The target was an ACT domain-containing protein from Rubricoccaceae, possibly a single domain of it: MRSVAASFDDGPAPDVTRFVVTAYGRDTPGVLAAVSTELADMGVNILDVSQKVLQGYFTIVLFADLPAGTVEFGTVRQRLQARGEALGARVLAQHEELFQAMHRP

The starting binder was a nanobody (VHH): QVQLVESGGGSVQAGGSLRLSCAASGSDFRILNSGWYRQAPGKQRELVAAINSKGYTKYADFVKGRFTISRDNAKNTVYLQMNSLKPEDTAVYYCKALIVVLDDGGDVEYYWGQGTQVTVSS

Backbone model:
Amino acid sequence: MRSVAASFDDGPAPDVTRFVVTAYGRDTPGVLAAVSTELADMGVNILDVSQKVLQGYFTIVLFADLPAGTVEFGTVRQRLQARGEALGARVLAQHEELFQAMHRP
Amino acid sequence: QVQLVESGGGSVQAGGSLRLSCAASGSDFRILNSGWYRQAPGKQRELVAAINSKGYTKYADFVKGRFTISRDNAKNTVYLQMNSLKPEDTAVYYCKALIVVLDDGGDVEYYWGQGTQVTVSS
């Protein structure tokens, strides 16, 4: 069941960096909550989240905005990576532009 | 498991002010993002204002500095101070929040309140 609105964004935000978080690993409870909480603690706006569990493994795809003047994107990437390692998960953060290039047919 | 309840709506004359409140209740949760939406009769629901856990705010263009969103994390409450109200602000105002529920495997979901009516007469 998909909500009527998947995010709090209703238009262009000139001072934000749009990025995508992908995470995967063995199915361990609480990874989505941990990643989401870490992002919120950094001031990131979570726009949309998807999690799937298949054969004891999980995958998360999360779209987000990083408002200007909060933290550097490199810091976001490093903190998420460290959080993932603590939970036995691989967590990557990529600029939306790179993610879009990977999804072109 | 988590409920959002809006309050503070009512009827005012144009130019007046109202303060809306949205209180979240439940066990073992944390609000990540929150905001206010409104829906006038015959129109689609539209974003009014949003605020994240660090206080970064975003406002719809029609707000034009008249409304201020804020949050009190200790009370799990989000506020919308509405000043210089106009008849076109008449709508049902809804609270929306992205919430992590910590005692259920850490689910992350959007929640909506039931809405509070704001009526602005000329």

Residues are numbered sequentially along each chain, not by an antibody scheme. The site comprised a helical face of the target (L32 to D41), a loop through G43 and a strand (N45 to D48), with further contacts around target F8. All three nanobody CDRs and some framework residues touched the target. All structures and binding effects here were computed, and only experiments could confirm them.

The first variant, K58→E in CDR2, scored about the same as the starting design and was not kept. Lysine had formed a salt bridge with target D9 and a hydrogen bond to the G11 backbone, whereas glutamate made no lasting contact. Those interactions apparently contributed little overall.

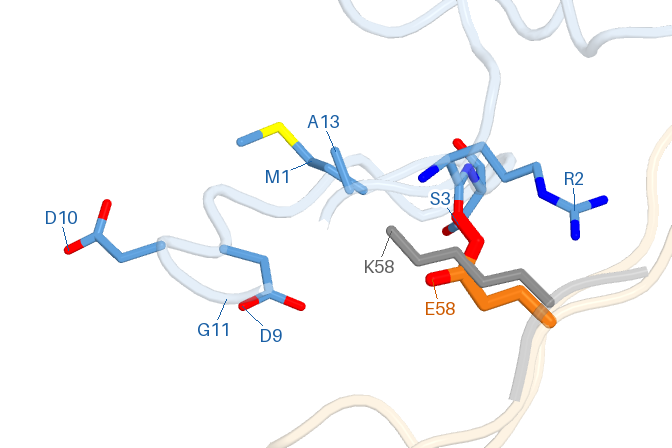
K58→E near target D9, D10 and G11, with the old side chain gray, the new one orange and target residues blue. Here and below, any dashes link polar atoms that lie close in one sampled model; the text goes by what most predictions agree on, which may be fewer bonds.

S34→N in CDR1 was inferior by the score. Serine had only grazed target F8, and the variant could not be placed reliably on the target. The position may have had little room for a larger side chain.

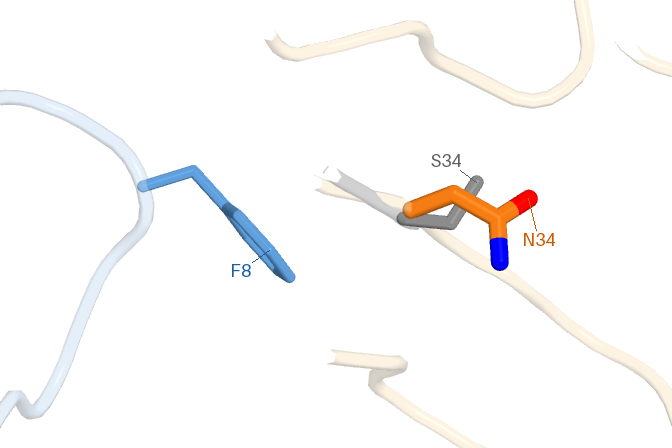
S34→N near target F8, with the variant laid onto the earlier pose.

With V100→W in CDR3, the nanobody was predicted to bind far more weakly. Valine had rested against A33 on the target helix, and no dependable pose emerged with tryptophan. Such a close approach to the helix probably could not accommodate a bulky indole.

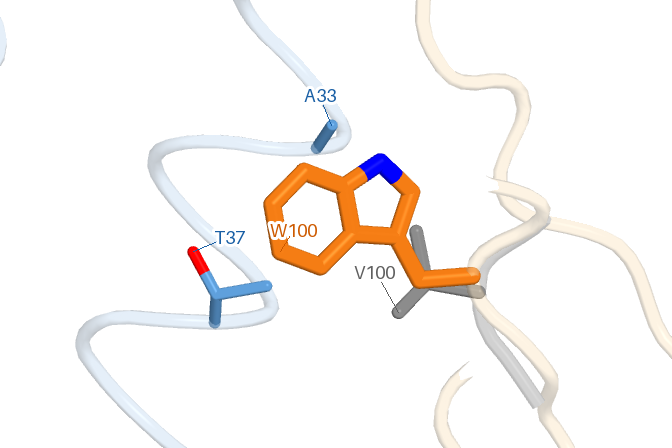
V100→W beside target A33 and T37.

The pair N33→K and L98→Y was far inferior by the score. Binder N33 had packed against target F8 and hydrogen-bonded to the I46 backbone, while binder L98 had packed against I46. The variant's pose was uncertain. A new charge or a larger ring could have disturbed this patch, but their effects could not be separated.

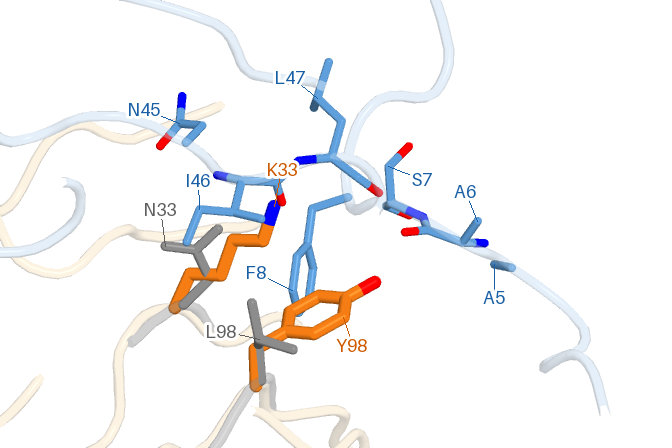
N33→K and L98→Y near target F8 and I46, with the variant laid onto the earlier pose.

K54→Y in CDR2 was predicted to weaken binding. Lysine had lain against target D41 and G43 and hydrogen-bonded to the D41 backbone. Tyrosine left the binding mode unresolved, perhaps because its rigid ring fitted poorly at the end of the helix.

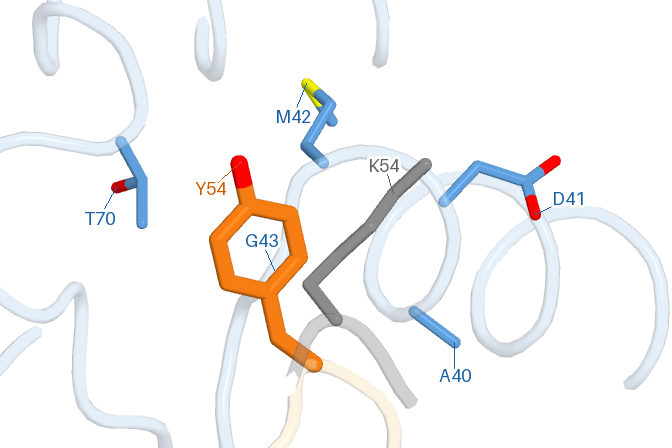
K54→Y near target D41 and G43.

S53→A in CDR2 was superior by the score and became the best design so far. Serine's hydrogen bond to the target A40 backbone gave way to packing against that residue. The pose shifted: binder Y110 gained packing and a backbone hydrogen bond at target D48, while binder K54 lost its hydrogen bond to D41. A methyl group may have suited A40 better than a hydroxyl, although the shift could also explain the gain.

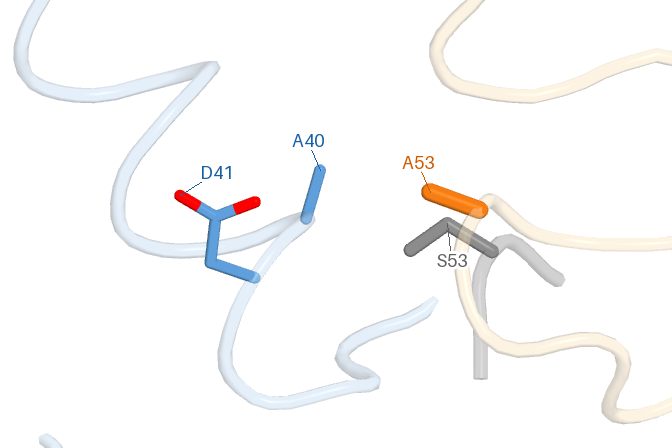
S53→A beside target A40 and D41.

On this new background, Y110→H in CDR3 was predicted to bind more weakly. Tyrosine had hydrogen-bonded to the backbone of target L47 and D48 and packed against D48. Histidine only brushed F8 and L47, the pose moved, and binder Y56 lost contact with target T70. The smaller, more polar ring seemed to cover this surface poorly.

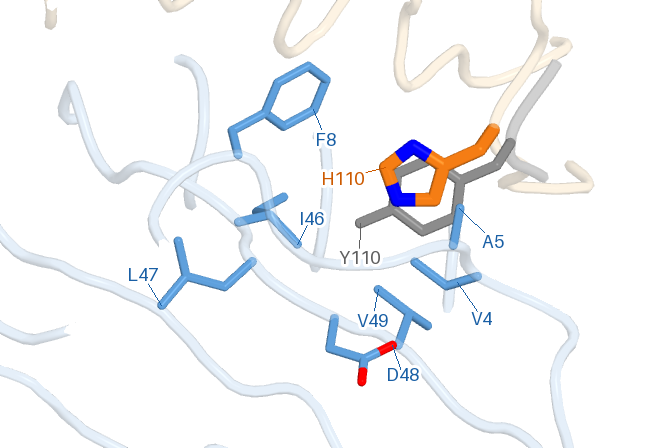
Y110→H near target F8, L47 and D48.

Y110→F was predicted to bind more tightly and was carried forward. Phenylalanine made neither of tyrosine's hydrogen bonds, but packed against target F8 as well as D48. The six-membered ring therefore appeared more valuable than the hydroxyl, whose hydrogen bonds may not have repaid the cost of shedding water.

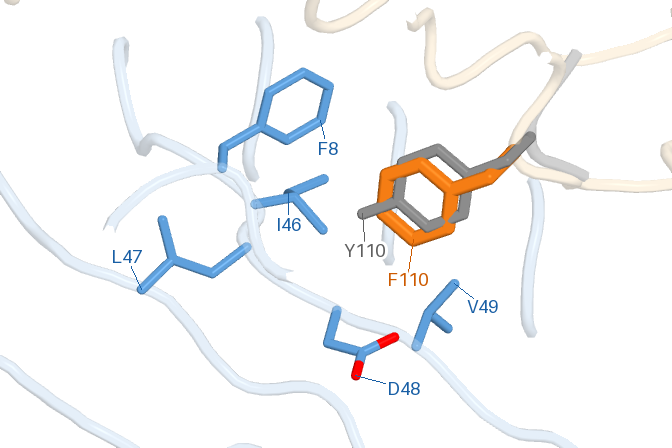
Y110→F near target F8, L47 and D48.

Together, K96→A and A97→F in CDR3 were inferior by the score. Position 96 still packed against target F8 but lost a hydrogen bond to the A6 backbone, and F97 found no stable partner where alanine had grazed F8. Binder L32, N33 and V108 lost packing against target A40, I46 and A33, respectively. New contacts elsewhere, including a salt bridge from binder K58 to target D10, evidently did not compensate.

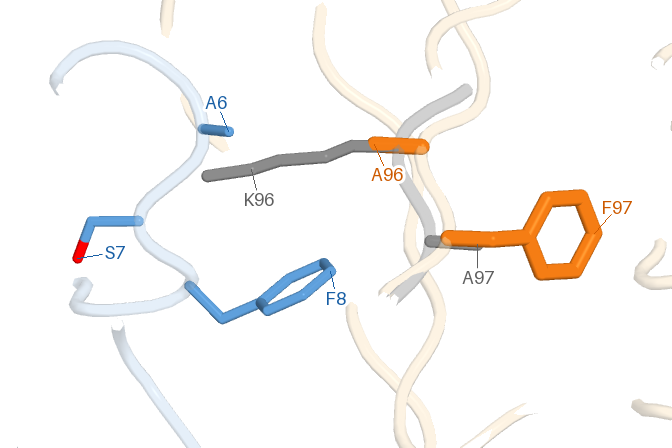
K96→A and A97→F near target A6, S7 and F8.

The variant combining S34→A and K58→R was superior by the score and became the best design so far. Lysine had by then formed salt bridges with target D9 and D65; arginine retained the one to D65 and packed against F8. Alanine gave up serine's faint contact with F8, and binder N33 stopped packing against target I46. Arginine's broad guanidinium group may have helped, but so might a small nonpolar residue at 34.

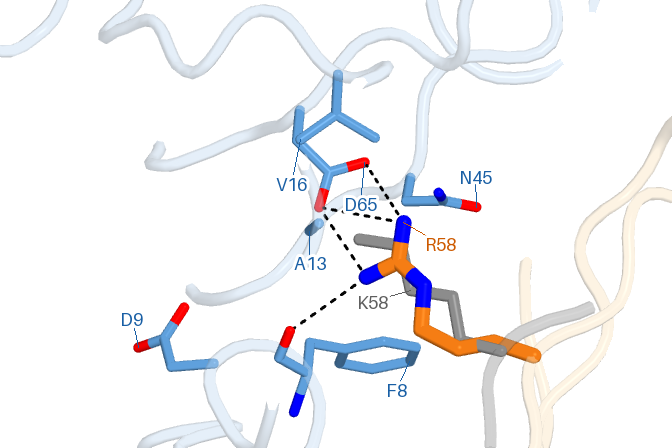
K58→R near target F8, D9 and D65.

L32→G in CDR1 with G106→V in CDR3 was predicted to bind far more weakly. Binder L32 had covered target S36 and A40, while G106 had lain just within reach of A33. No convincing arrangement of the complex remained. Removing leucine's packing was a plausible cause, as was restricting a loop that needed glycine's flexibility.

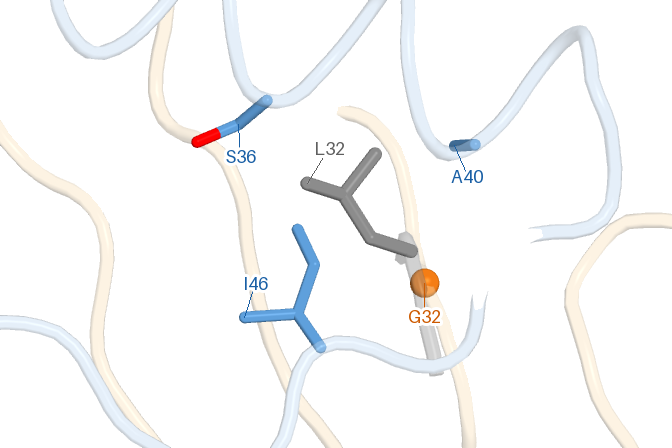
L32→G near target S36, A40 and I46.

G55→A in CDR2 left the score essentially unchanged and was not retained. Neither residue made a persistent target contact, and the loss of packing between binder N52 and target N45 had no evident cost.

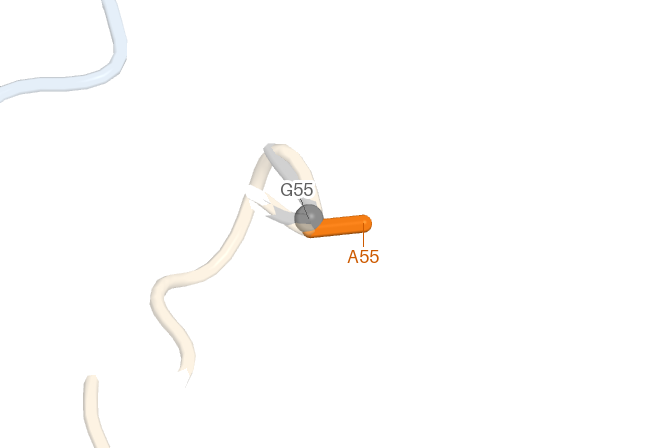
G55→A, with no target residue close enough to be drawn.

F29→L in CDR1 made little difference to predicted binding and was set aside. Neither side chain engaged the target consistently, so the exchange probably left the interface undisturbed.

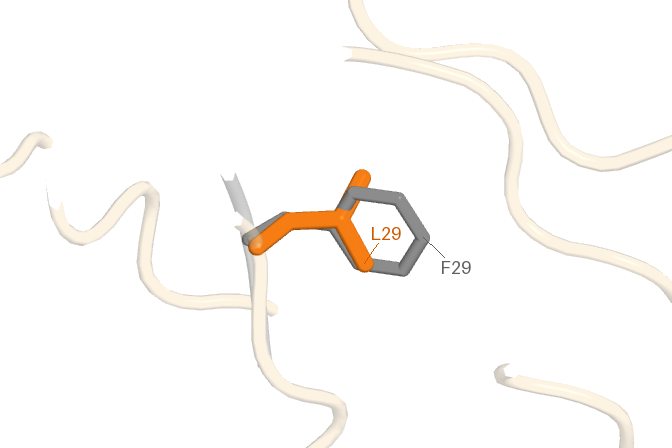
F29→L, with no target residue near enough to appear.

With N33→Q and K54→V, the nanobody was predicted to bind more tightly, and both edits were kept. Glutamine preserved the hydrogen bond to the target I46 backbone and added packing against that residue, plausibly through its extra methylene. Valine packed against D41 and G43 as lysine had, suggesting that a positive charge was unnecessary there. Binder N52 and F110 lost packing against target N45 and D48, respectively. Neither edit could be credited alone.

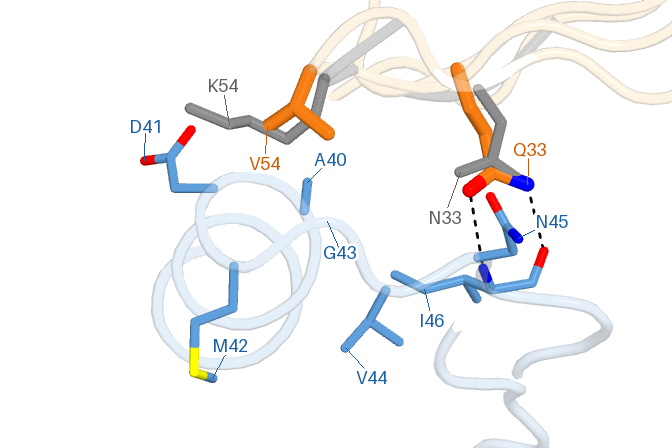
N33→Q and K54→V near target D41, G43 and I46.

L98→S with F110→R was far inferior by the score. Serine lost leucine's packing against target I46. Arginine replaced phenylalanine's packing against L47 with a hydrogen bond to its backbone and a salt bridge to D48. Binder V100 and V108 also lost contact with target A33 and S36, respectively. The new polar interactions apparently could not offset the lost nonpolar ones.

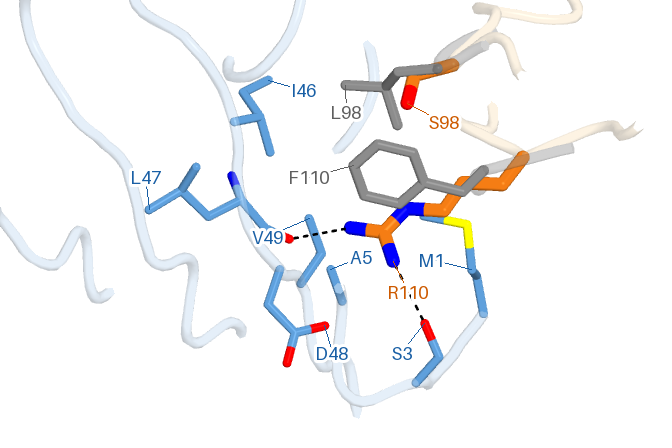
L98→S and F110→R near target I46, L47 and D48.

Q33→N with F110→W was predicted to bind more weakly. Asparagine kept the hydrogen bond to the target I46 backbone but lost the packing, and tryptophan only skimmed I46 and L47, where phenylalanine had rested against L47. Binder Y56 gained a hydrogen bond to the target G69 backbone. Looser packing at either edited position could have accounted for the decline.

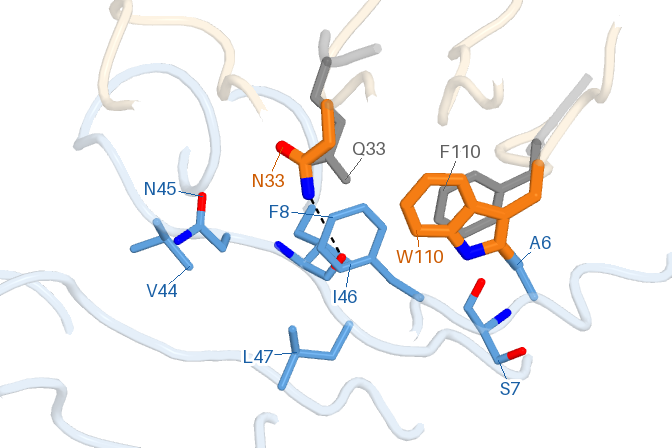
Q33→N and F110→W near target I46 and L47.

The best design overall carried N33→Q, S34→A, S53→A, K54→V, K58→R and Y110→F. It was far superior to the starting design by the score, and its interface was predicted with confidence: QVQLVESGGGSVQAGGSLRLSCAASGSDFRILQAGWYRQAPGKQRELVAAINAVGYTRYADFVKGRFTISRDNAKNTVYLQMNSLKPEDTAVYYCKALIVVLDDGGDVEFYWGQGTQVTVSS

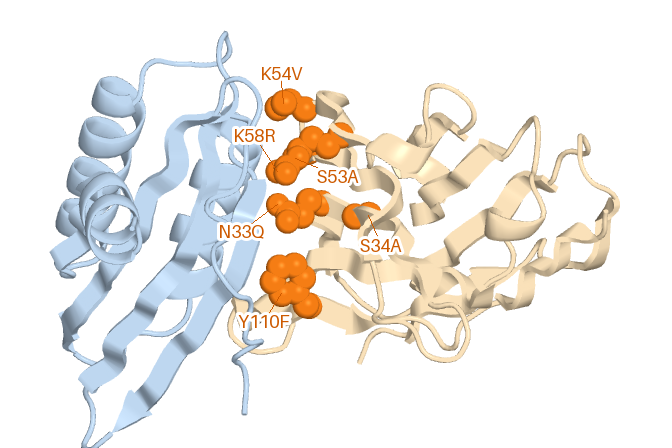
The final complex, with the target pale blue, the binder pale orange and side chains that differ from the start as orange spheres.

For this target, the predictions favored close packing by small and medium-sized nonpolar side chains. Along the helix, binder L32, A53, V100 and V108 covered target A33, S36 and A40, with V54 against D41 and G43. Along the strand, binder L98 packed against target I46 and F110 against L47, while Q33 provided both packing and a backbone hydrogen bond at I46. Salt bridges from binder R30 to target D41 and from R58 to D65 accompanied this packing, as did hydrogen bonds from binder N52 to target G43 and N45 and from the G105 backbone to target G30. The roles of R30, N52, G105 and V108 were not tested by editing them.

The predictions disfavored large aromatics at binder positions 54 and 100, asparagine at 34 and histidine at 110. Paired edits also cautioned, less conclusively, against replacing L32 or L98 or adding bulk at 97 or 106. The two single edits that improved the score each removed a hydrogen-bonding hydroxyl, so the predictions favored a well-fitting nonpolar side chain at 53 and 110 over an extra polar bond.